A phenylalanine on a loop, with helices close by, was the most distinctive residue of this site on an ankyrin repeat domain-containing protein from Actinomycetes. Everything here about structures and binding came from computation rather than measurement.

Target sequence: GPRRTRLLLDHGAEIDGRGAHPAFGGRTPYELAMLNGHREVAEILRVAGASGELGPQDQFVAACLRGDRAAATAAPELLAQALADTPDLINRAAEHGHRAAVRLLVDLGFDVNHRRRSTPLHEAAWNDDVPMAETLVALGADPTIEDLDHEATPLEFAEYGQKEAAATYLRTLTDPPPGTV

Starting binder, a 72-residue minibinder: SDAEKERQARELADFYNTQLDRLGAEVEQSDPESPAVIKEVVEKFLEIWDRVAEGAEQIGPEYFRDFFFPRN

The predicted pose of the binder on its target:
């Protein structure tokens, strides 16, 4: 009824008023929650009155990042735009630990070695995420690529961050120990 | 430095995503049509949002356009 409608309208304006913040790229709270994969929260925000639509390109990006192959293959022009405008989607998927999304993005033509400032393998190393590191290497990730800022390899990222599992795995790729033939 | 600010930005983005994952789990265990649940979720969300925005202003907004992407 009217009381519920007024409550929802009050929340919607309060939520949307924060969406103009430059730190969030001008995205509304709903848009950002959807792009970050927080769909349950995003739907509560929409019910509460937040502005609730992603544009087609953002919908496509979100589908890629959740590993939705059917949605990602349905719009070749949106894929072409994503390859041109957001080649670092694979870095983002690796950072977030979403192995199915990483596999999808490679299948779609994204570069497993893409270096925005670091490569996807650097992200896995920093996160101590051995399953992701294994996935990336199987897809052709080059463990010798240095990041832009420190000229450091993924192994050096893991060592600096004291990420022991990732470092152990990455050592097996770049410097086999003596006596392990 | 730019590398230090990028590290700070990643940590803040990780905080945001962790808090939103936790809030999403609470929503999954709740009645999403309940006005009380909606109110609580919105209040918690806005607190997280305001906290992250404050940190992001101190670091610099250009470091965040690419770090608020989905997990899982």
């Amino acid at each position: 009824g009217p009381r519920r409608t007024r409550l929802l309208l009050d929340h919607g304006a309060e939520i949307d008023g924060r969406g103009a913040h430059p730190a969030f790229g001008g995205r509304t709270p709903y848009e950002l929650a959807m792009l970050n994969g927080h769909r349950e929260v995003a739907e509560i925000l929409r019910v509460a009155g937040a502005s609730g639509e992603l544009g087609p390109q953002d919908q496509f990006v979100a589908a890629c990042l959740r590993g939705d192959r059917a949605a990602a293959t349905a719009a070749p022009e949106l894929l072409a735009q994503a390859l041109a405008d957001t080649p670092d989607l694979i870095n983002r998927a690796a950072e977030h630990g979403h192995r199915a999304a990483v596999r999808l993005l490679v299948d779609l033509g994204f570069d497993v070695n893409h270096r925005r400032r670091s490569t996807p393998l650097h992200e896995a190393a920093w996160n101590d995420d051995v399953p992701m590191a294994e996935t990336l290497v199987a897809l052709g990730a080059d463990p010798t690529i240095e990041d832009l800022d420190h000229e450091a390899t993924p192994l050096e990222f893991a060592e600096y961050g004291q990420k022991e599992a990732a470092a152990t795995y990455l050592r097996t790729l770049t410097d086999p120990p003596p006596g392990t033939v | 430095s730019d590398a230090e600010k990028e590290r700070q930005a990643r940590e803040l983005a990780d905080f945001y995503n962790t808090q939103l994952d936790r809030l999403g789990a609470e929503v999954e265990q709740s009645d999403p049509e309940s006005p009380a649940v909606i109110k609580e979720v919105v209040e918690k969300f806005l607190e997280i949002w305001d906290r992250v925005a404050e940190g992001a202003e101190q670091i610099g907004p250009e470091y965040f356009r690419d770090f608020f992407f989905p997990r899982n």

That phenylalanine was the target's F24. The binder's helix 2 lay against it and the neighboring helices, helix 1 ran past target H38 and R117, and helix 3 reached back to F24. Each candidate was made from, and compared with, the best design so far. Mutations always refer to the binder.

## Candidate 1

I38→Y + F68→Q was expected to reduce affinity. Binder I38 had rested against target L8, I44 and A48, and binder F68 against target F24 and L32. The candidate had no reliable docked model. Either added bulk at 38 or a polar amide in the hydrophobic spot at 68 could have been responsible.

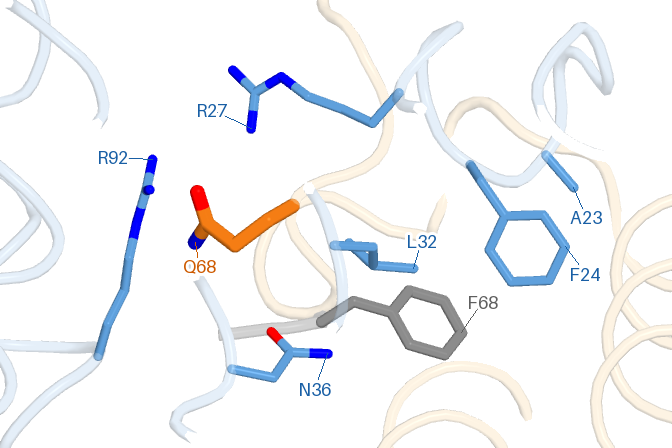
F68→Q, overlaid on the earlier pose near target F24, L32 and N36, with the old side chain gray, the new one orange and target residues blue. In every panel, a dashed line is a polar contact in that particular model; the description keeps to bonds found in a majority of the models.

## Candidate 2

I38→W was also expected to reduce affinity, and its binding mode was uncertain. Tryptophan is hydrophobic, like isoleucine, but its broad, rigid ring probably fitted poorly against target L8, I44 and A48.

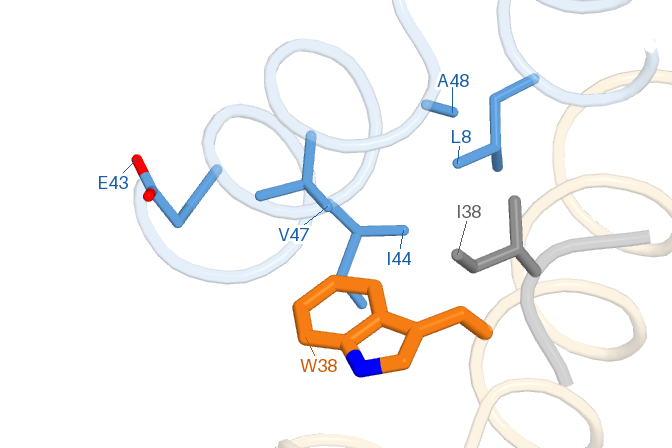
I38→W beside target L8, I44, V47 and A48.

## Candidate 3

A drop in affinity was predicted for D50→E + E57→L. Binder D50 had formed a salt bridge with target R18, and binder E57 had hydrogen-bonded to target H21. Leucine cannot make that hydrogen bond, and glutamate carries its charge farther out. With no dependable pose, the effects could not be separated.

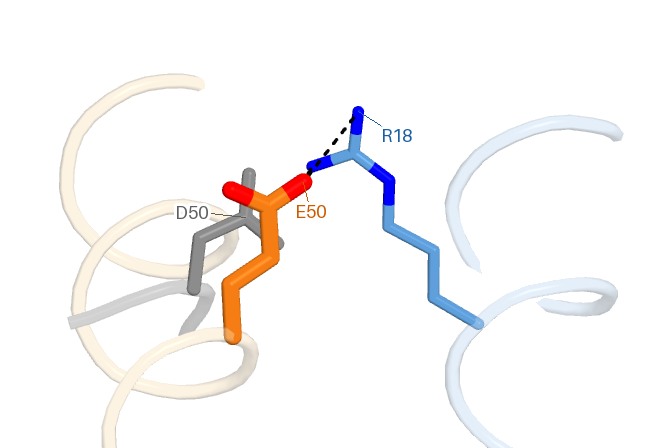
D50→E next to target R18.

## Candidate 4

F69→V was expected to enhance affinity, and it was carried forward. In the loop after helix 3, the binder's phenylalanine had touched target L65 and R92, with a backbone hydrogen bond to N36. Valine instead lay against target L35 and R92, its backbone bonding to R27. Binder R10 also gained contact with target W126. The smaller side chain may have let the tail settle more comfortably.

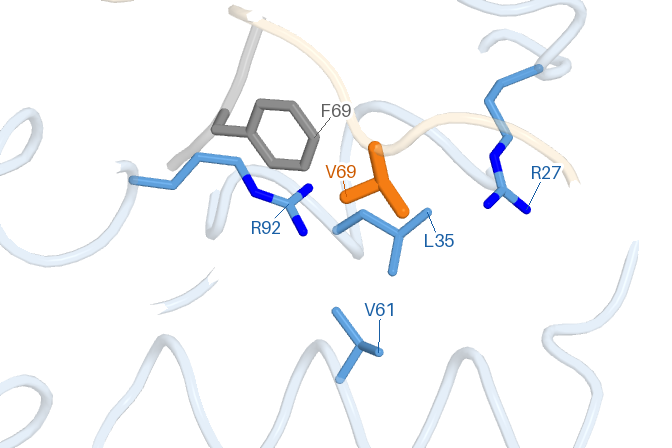
F69→V near target R27, L35 and R92, with the old binder overlaid on the new pose.

## Candidate 5

With D50→G + F68→W, affinity was expected to fall. Glycine gave up the salt bridge and only grazed target R18, while tryptophan kept target L32 but lost F24. Binder L46 and W49 gained hydrogen bonds to R18, which apparently did not compensate. Glycine also tends to destabilize helices, so either mutation could have contributed.

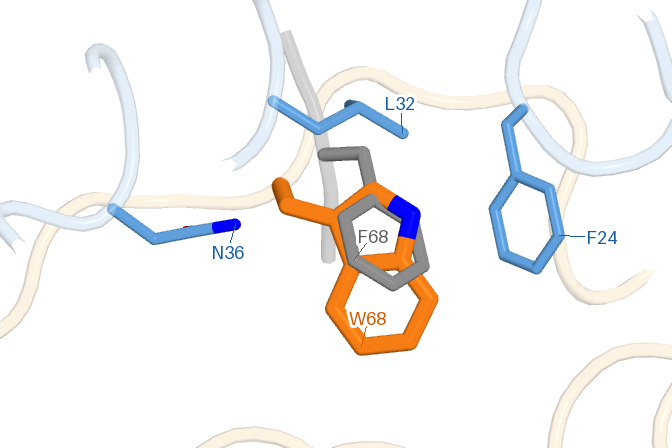
F68→W near target F24, L32 and N36, with the old binder overlaid on the new pose.

## Candidate 6

A13→S was expected to reduce affinity. Neither side chain at this helix 1 position touched the target consistently, and binder E33 even gained a salt bridge with target R4. The contacts did not explain the result.

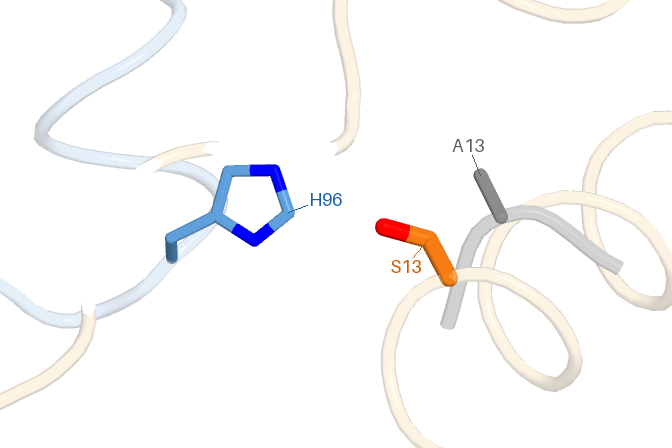
A13→S near target H96.

## Candidate 7

I38→N + L46→D was expected to reduce affinity sharply. Binder I38 had covered target L8, I44, V47 and A48, and binder L46 had lain against target E14, I15 and R18. No convincing complex emerged. Both mutations put polar groups on the hydrophobic face of helix 2, and the aspartate may also have been repelled by target E14.

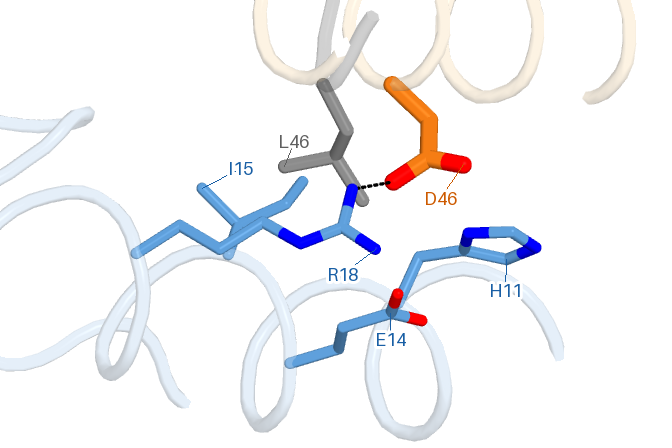
L46→D among target H11, E14, I15 and R18.

## Candidate 8

Lower affinity was predicted for E28→D. Like the glutamate it replaced on helix 1, the aspartate sat against target E40, so the like charges stayed close together. Elsewhere, binder V69 lost contact with target R92, though the link to this mutation was unclear.

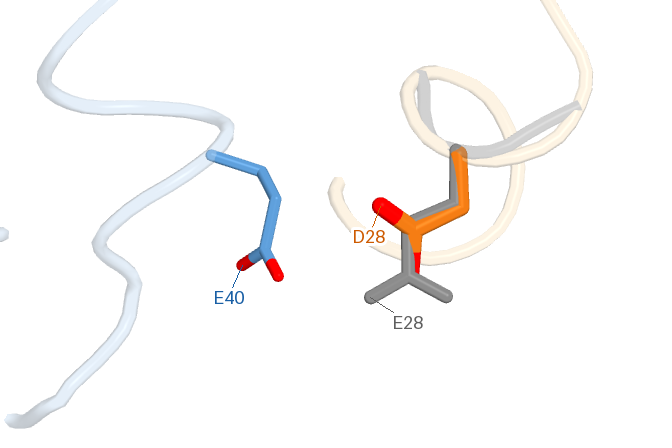
E28→D beside target E40, with the old binder overlaid on the new pose.

## Candidate 9

D50→E, this time alone, was expected to reduce affinity greatly and left no trustworthy pose. The charge was unchanged, which suggested that the salt bridge to target R18 depended on aspartate's shorter reach. Why the predicted loss was milder alongside E57→L in candidate 3 remained unexplained.

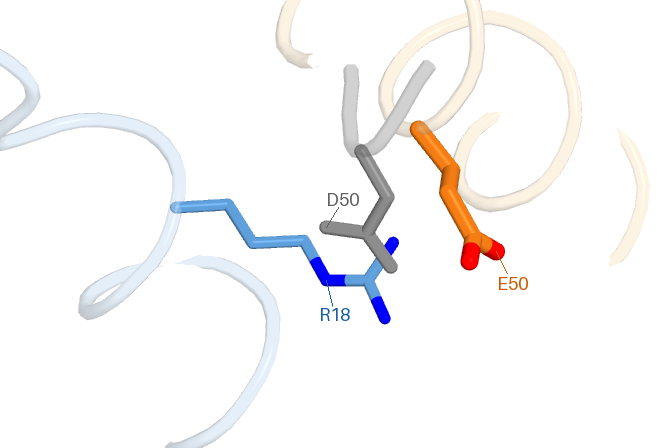
D50→E facing target R18.

## Candidate 10

Trimming the tail residue further with V69→A was expected to reduce affinity. Valine had packed against target L35 and R92 and made a backbone hydrogen bond to R27, whereas alanine only brushed R27 and R92. Since valine had also outranked phenylalanine, an intermediate size seemed to fit best.

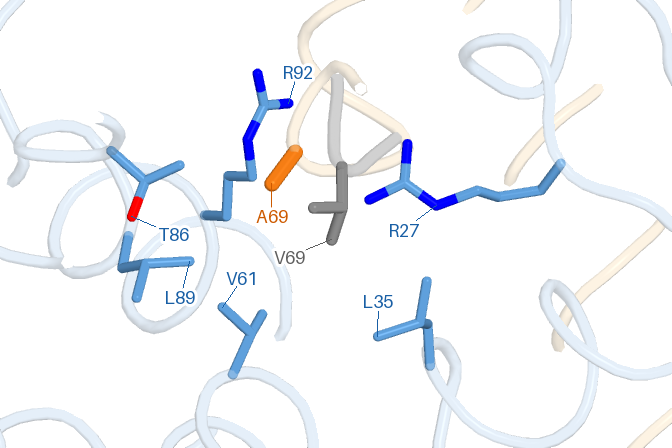
V69→A near target R27, L35 and R92.

## Candidate 11

A large loss of affinity was predicted for V42→P. Binder V42 had nestled against target H11 and I15, and the candidate could not be docked with confidence. Proline lacks the backbone NH that a helix needs, so it probably distorted helix 2.

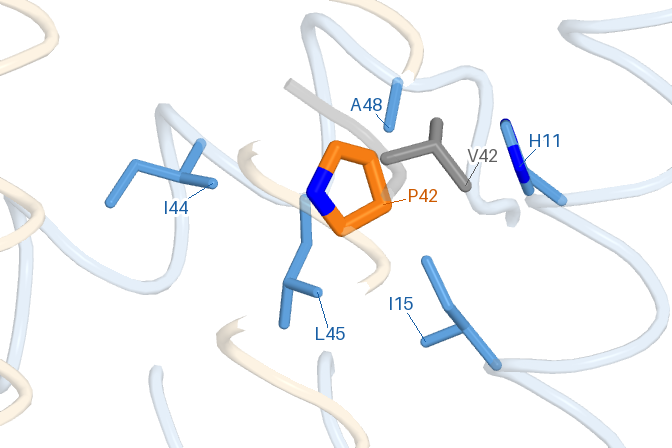
V42→P near target H11, I15 and I44.

## Candidate 12

F45→P was likewise expected to reduce affinity severely. The binder's phenylalanine had covered target P29, V41 and L45. Proline removed that broad hydrophobic surface and probably kinked the helix as well, and no reliable pose was found.

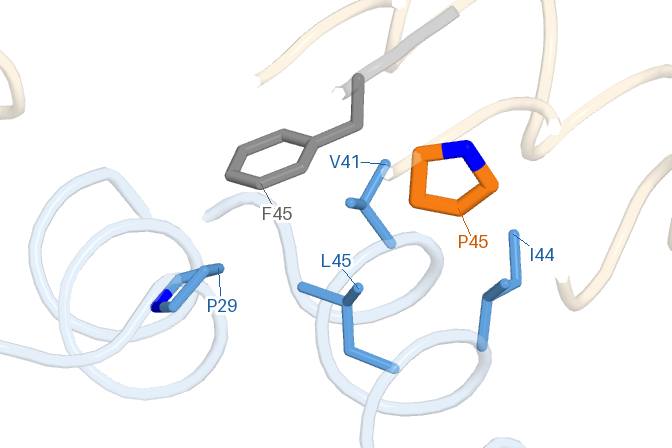
F45→P opposite target P29, V41, I44 and L45.

## Candidate 13

A13→S + A53→L was expected to enhance affinity, and both mutations were kept. On helix 2, binder A53 had touched target H21, and leucine reached R18 as well. Binder S13 now hydrogen-bonded to target E95, while binder Y16 engaged target A33, N36 and H38. Binder L20 and F45 lost contact with target V41.

A13→S alone had been unfavorable in the same design, so the leucine appeared to make the difference, perhaps by filling space beside the target's loop. Whether it needed the serine was not tested.

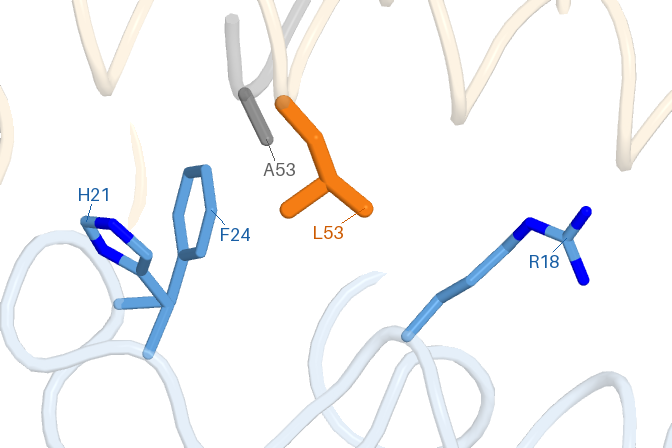
A53→L near target R18, H21 and F24.

## Candidate 14

For W49→E, the expectation was a steep drop in affinity. Binder W49 had packed against target R18, F24, P29 and L32 and donated a hydrogen bond to the backbone of R18. A small, charged glutamate could replace neither the ring's surface nor its NH, which may be why this design had no well-defined pose.

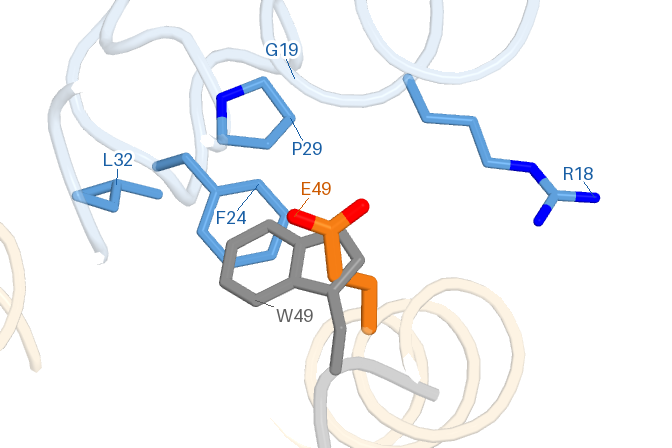
W49→E among target R18, F24, P29 and L32.

## Candidate 15

D14→R + D66→E was expected to enhance affinity and became the best design so far. Binder D14 had sat near the like charge of target E95. Arginine removed that repulsion and hydrogen-bonded to target N127. On helix 3, binder E66 preserved the aspartate's salt bridge with target R116 and added a backbone hydrogen bond to R92. Both changes looked helpful, but neither was tested alone.

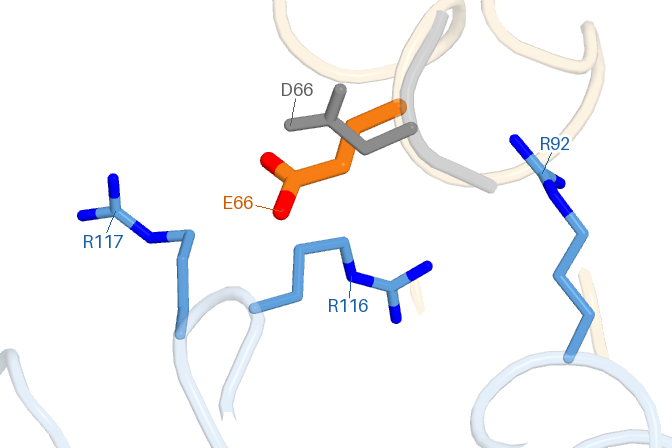
D66→E near target R92, R116 and R117.

## Candidate 16

A further gain in affinity was predicted for E6→I, which was retained. Binder E6 had paired with target R117 in the starting design, but by this stage it was left only with the nearby like charge of target D149. Isoleucine removed that charge and packed against R117, plausibly using the hydrocarbon stretch of the arginine. Binder R14 also gained a backbone hydrogen bond with target E95.

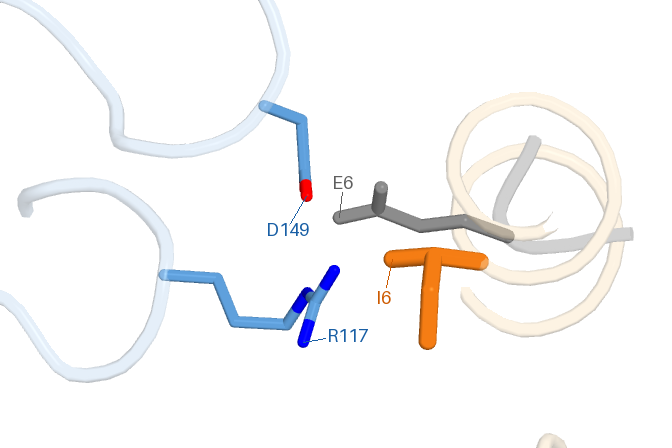
E6→I near target R117 and D149.

## Candidate 17

W49→E + F67→R was expected to leave affinity about the same, and it was not adopted. Binder E49 still touched target F24 and P29 but lost R18 and L32. Binder F67 had made a backbone hydrogen bond to target R92, whereas arginine formed salt bridges with target E95 and E123. Binder R10 lost some contact with target S118 and E123.

The new salt bridges may have offset the missing tryptophan. However, the design had also gained mutations since candidate 14, so the tolerance could not be credited to F67→R alone.

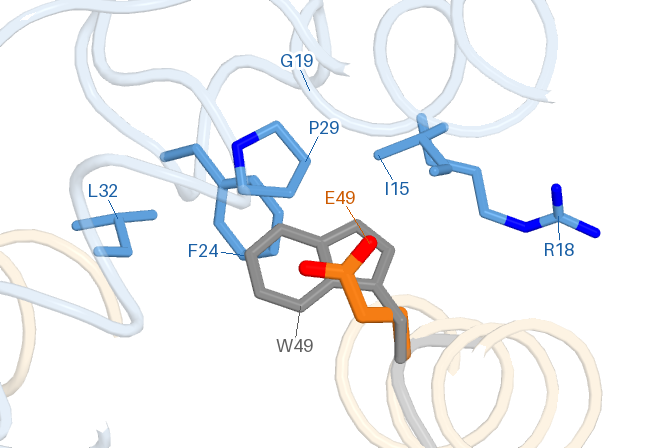
W49→E near target R18, F24, P29 and L32.

## Candidate 18

No appreciable change in affinity was expected from L20→M, so leucine stayed. Methionine kept the contact with target H38 and reached V41. Binder E66 gained a salt bridge with target R117, while binder R10 lost its hydrogen bond to target S118. Either hydrophobic side chain seemed adequate at this helix 1 position.

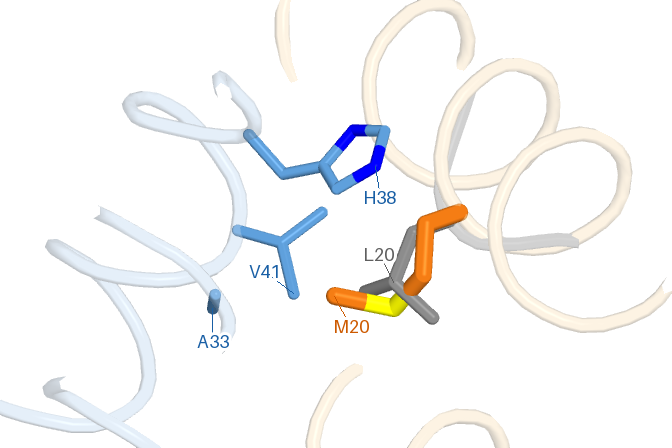
L20→M beside target A33, H38 and V41.

## The best design and what the target wanted

Candidate 16 was the best overall, carrying E6→I + A13→S + D14→R + A53→L + D66→E + F69→V. It had a confidently modelled interface and was expected to bind much more strongly than the starting design.

Final sequence: SDAEKIRQARELSRFYNTQLDRLGAEVEQSDPESPAVIKEVVEKFLEIWDRVLEGAEQIGPEYFREFFVPRN

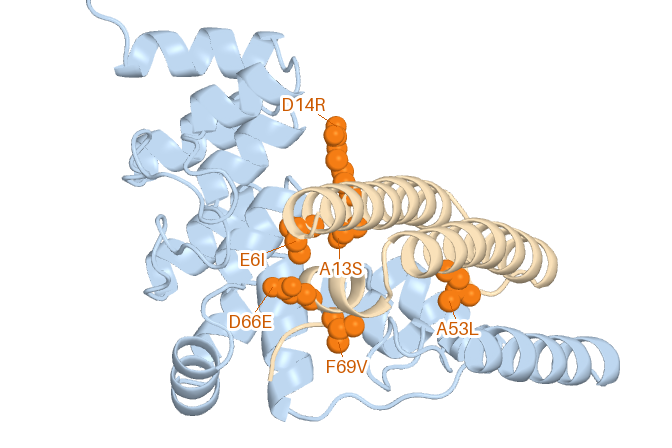
The whole final complex, with the target pale blue, the binder pale orange and side chains that differ from the start as orange spheres.

The predictions favored an unbroken helix 2 with a hydrophobic face. Binder I38, V42, F45 and L46 covered the target's helices around I15, I44 and L45, while binder W49, L53 and F68 gathered around target F24. Aspartate was preferred at binder position 50, opposite target R18. Valine was preferred at binder position 69, although its partners shifted to target F24 and L32 in the final model.

Around this core, the predictions favored matching the target's charges: isoleucine at binder position 6 near target D149 and, as a pair, arginine at 14 near target E95 with glutamate at 66 against target R116. Binder position 20 accepted leucine or methionine.

They disfavored proline within helix 2, large aromatics at binder position 38, polar replacements at 38 and 46 together, and even the conservative swaps D50→E and E28→D. Replacing binder W49 was risky, and was tolerated only in a design with additional contacts elsewhere.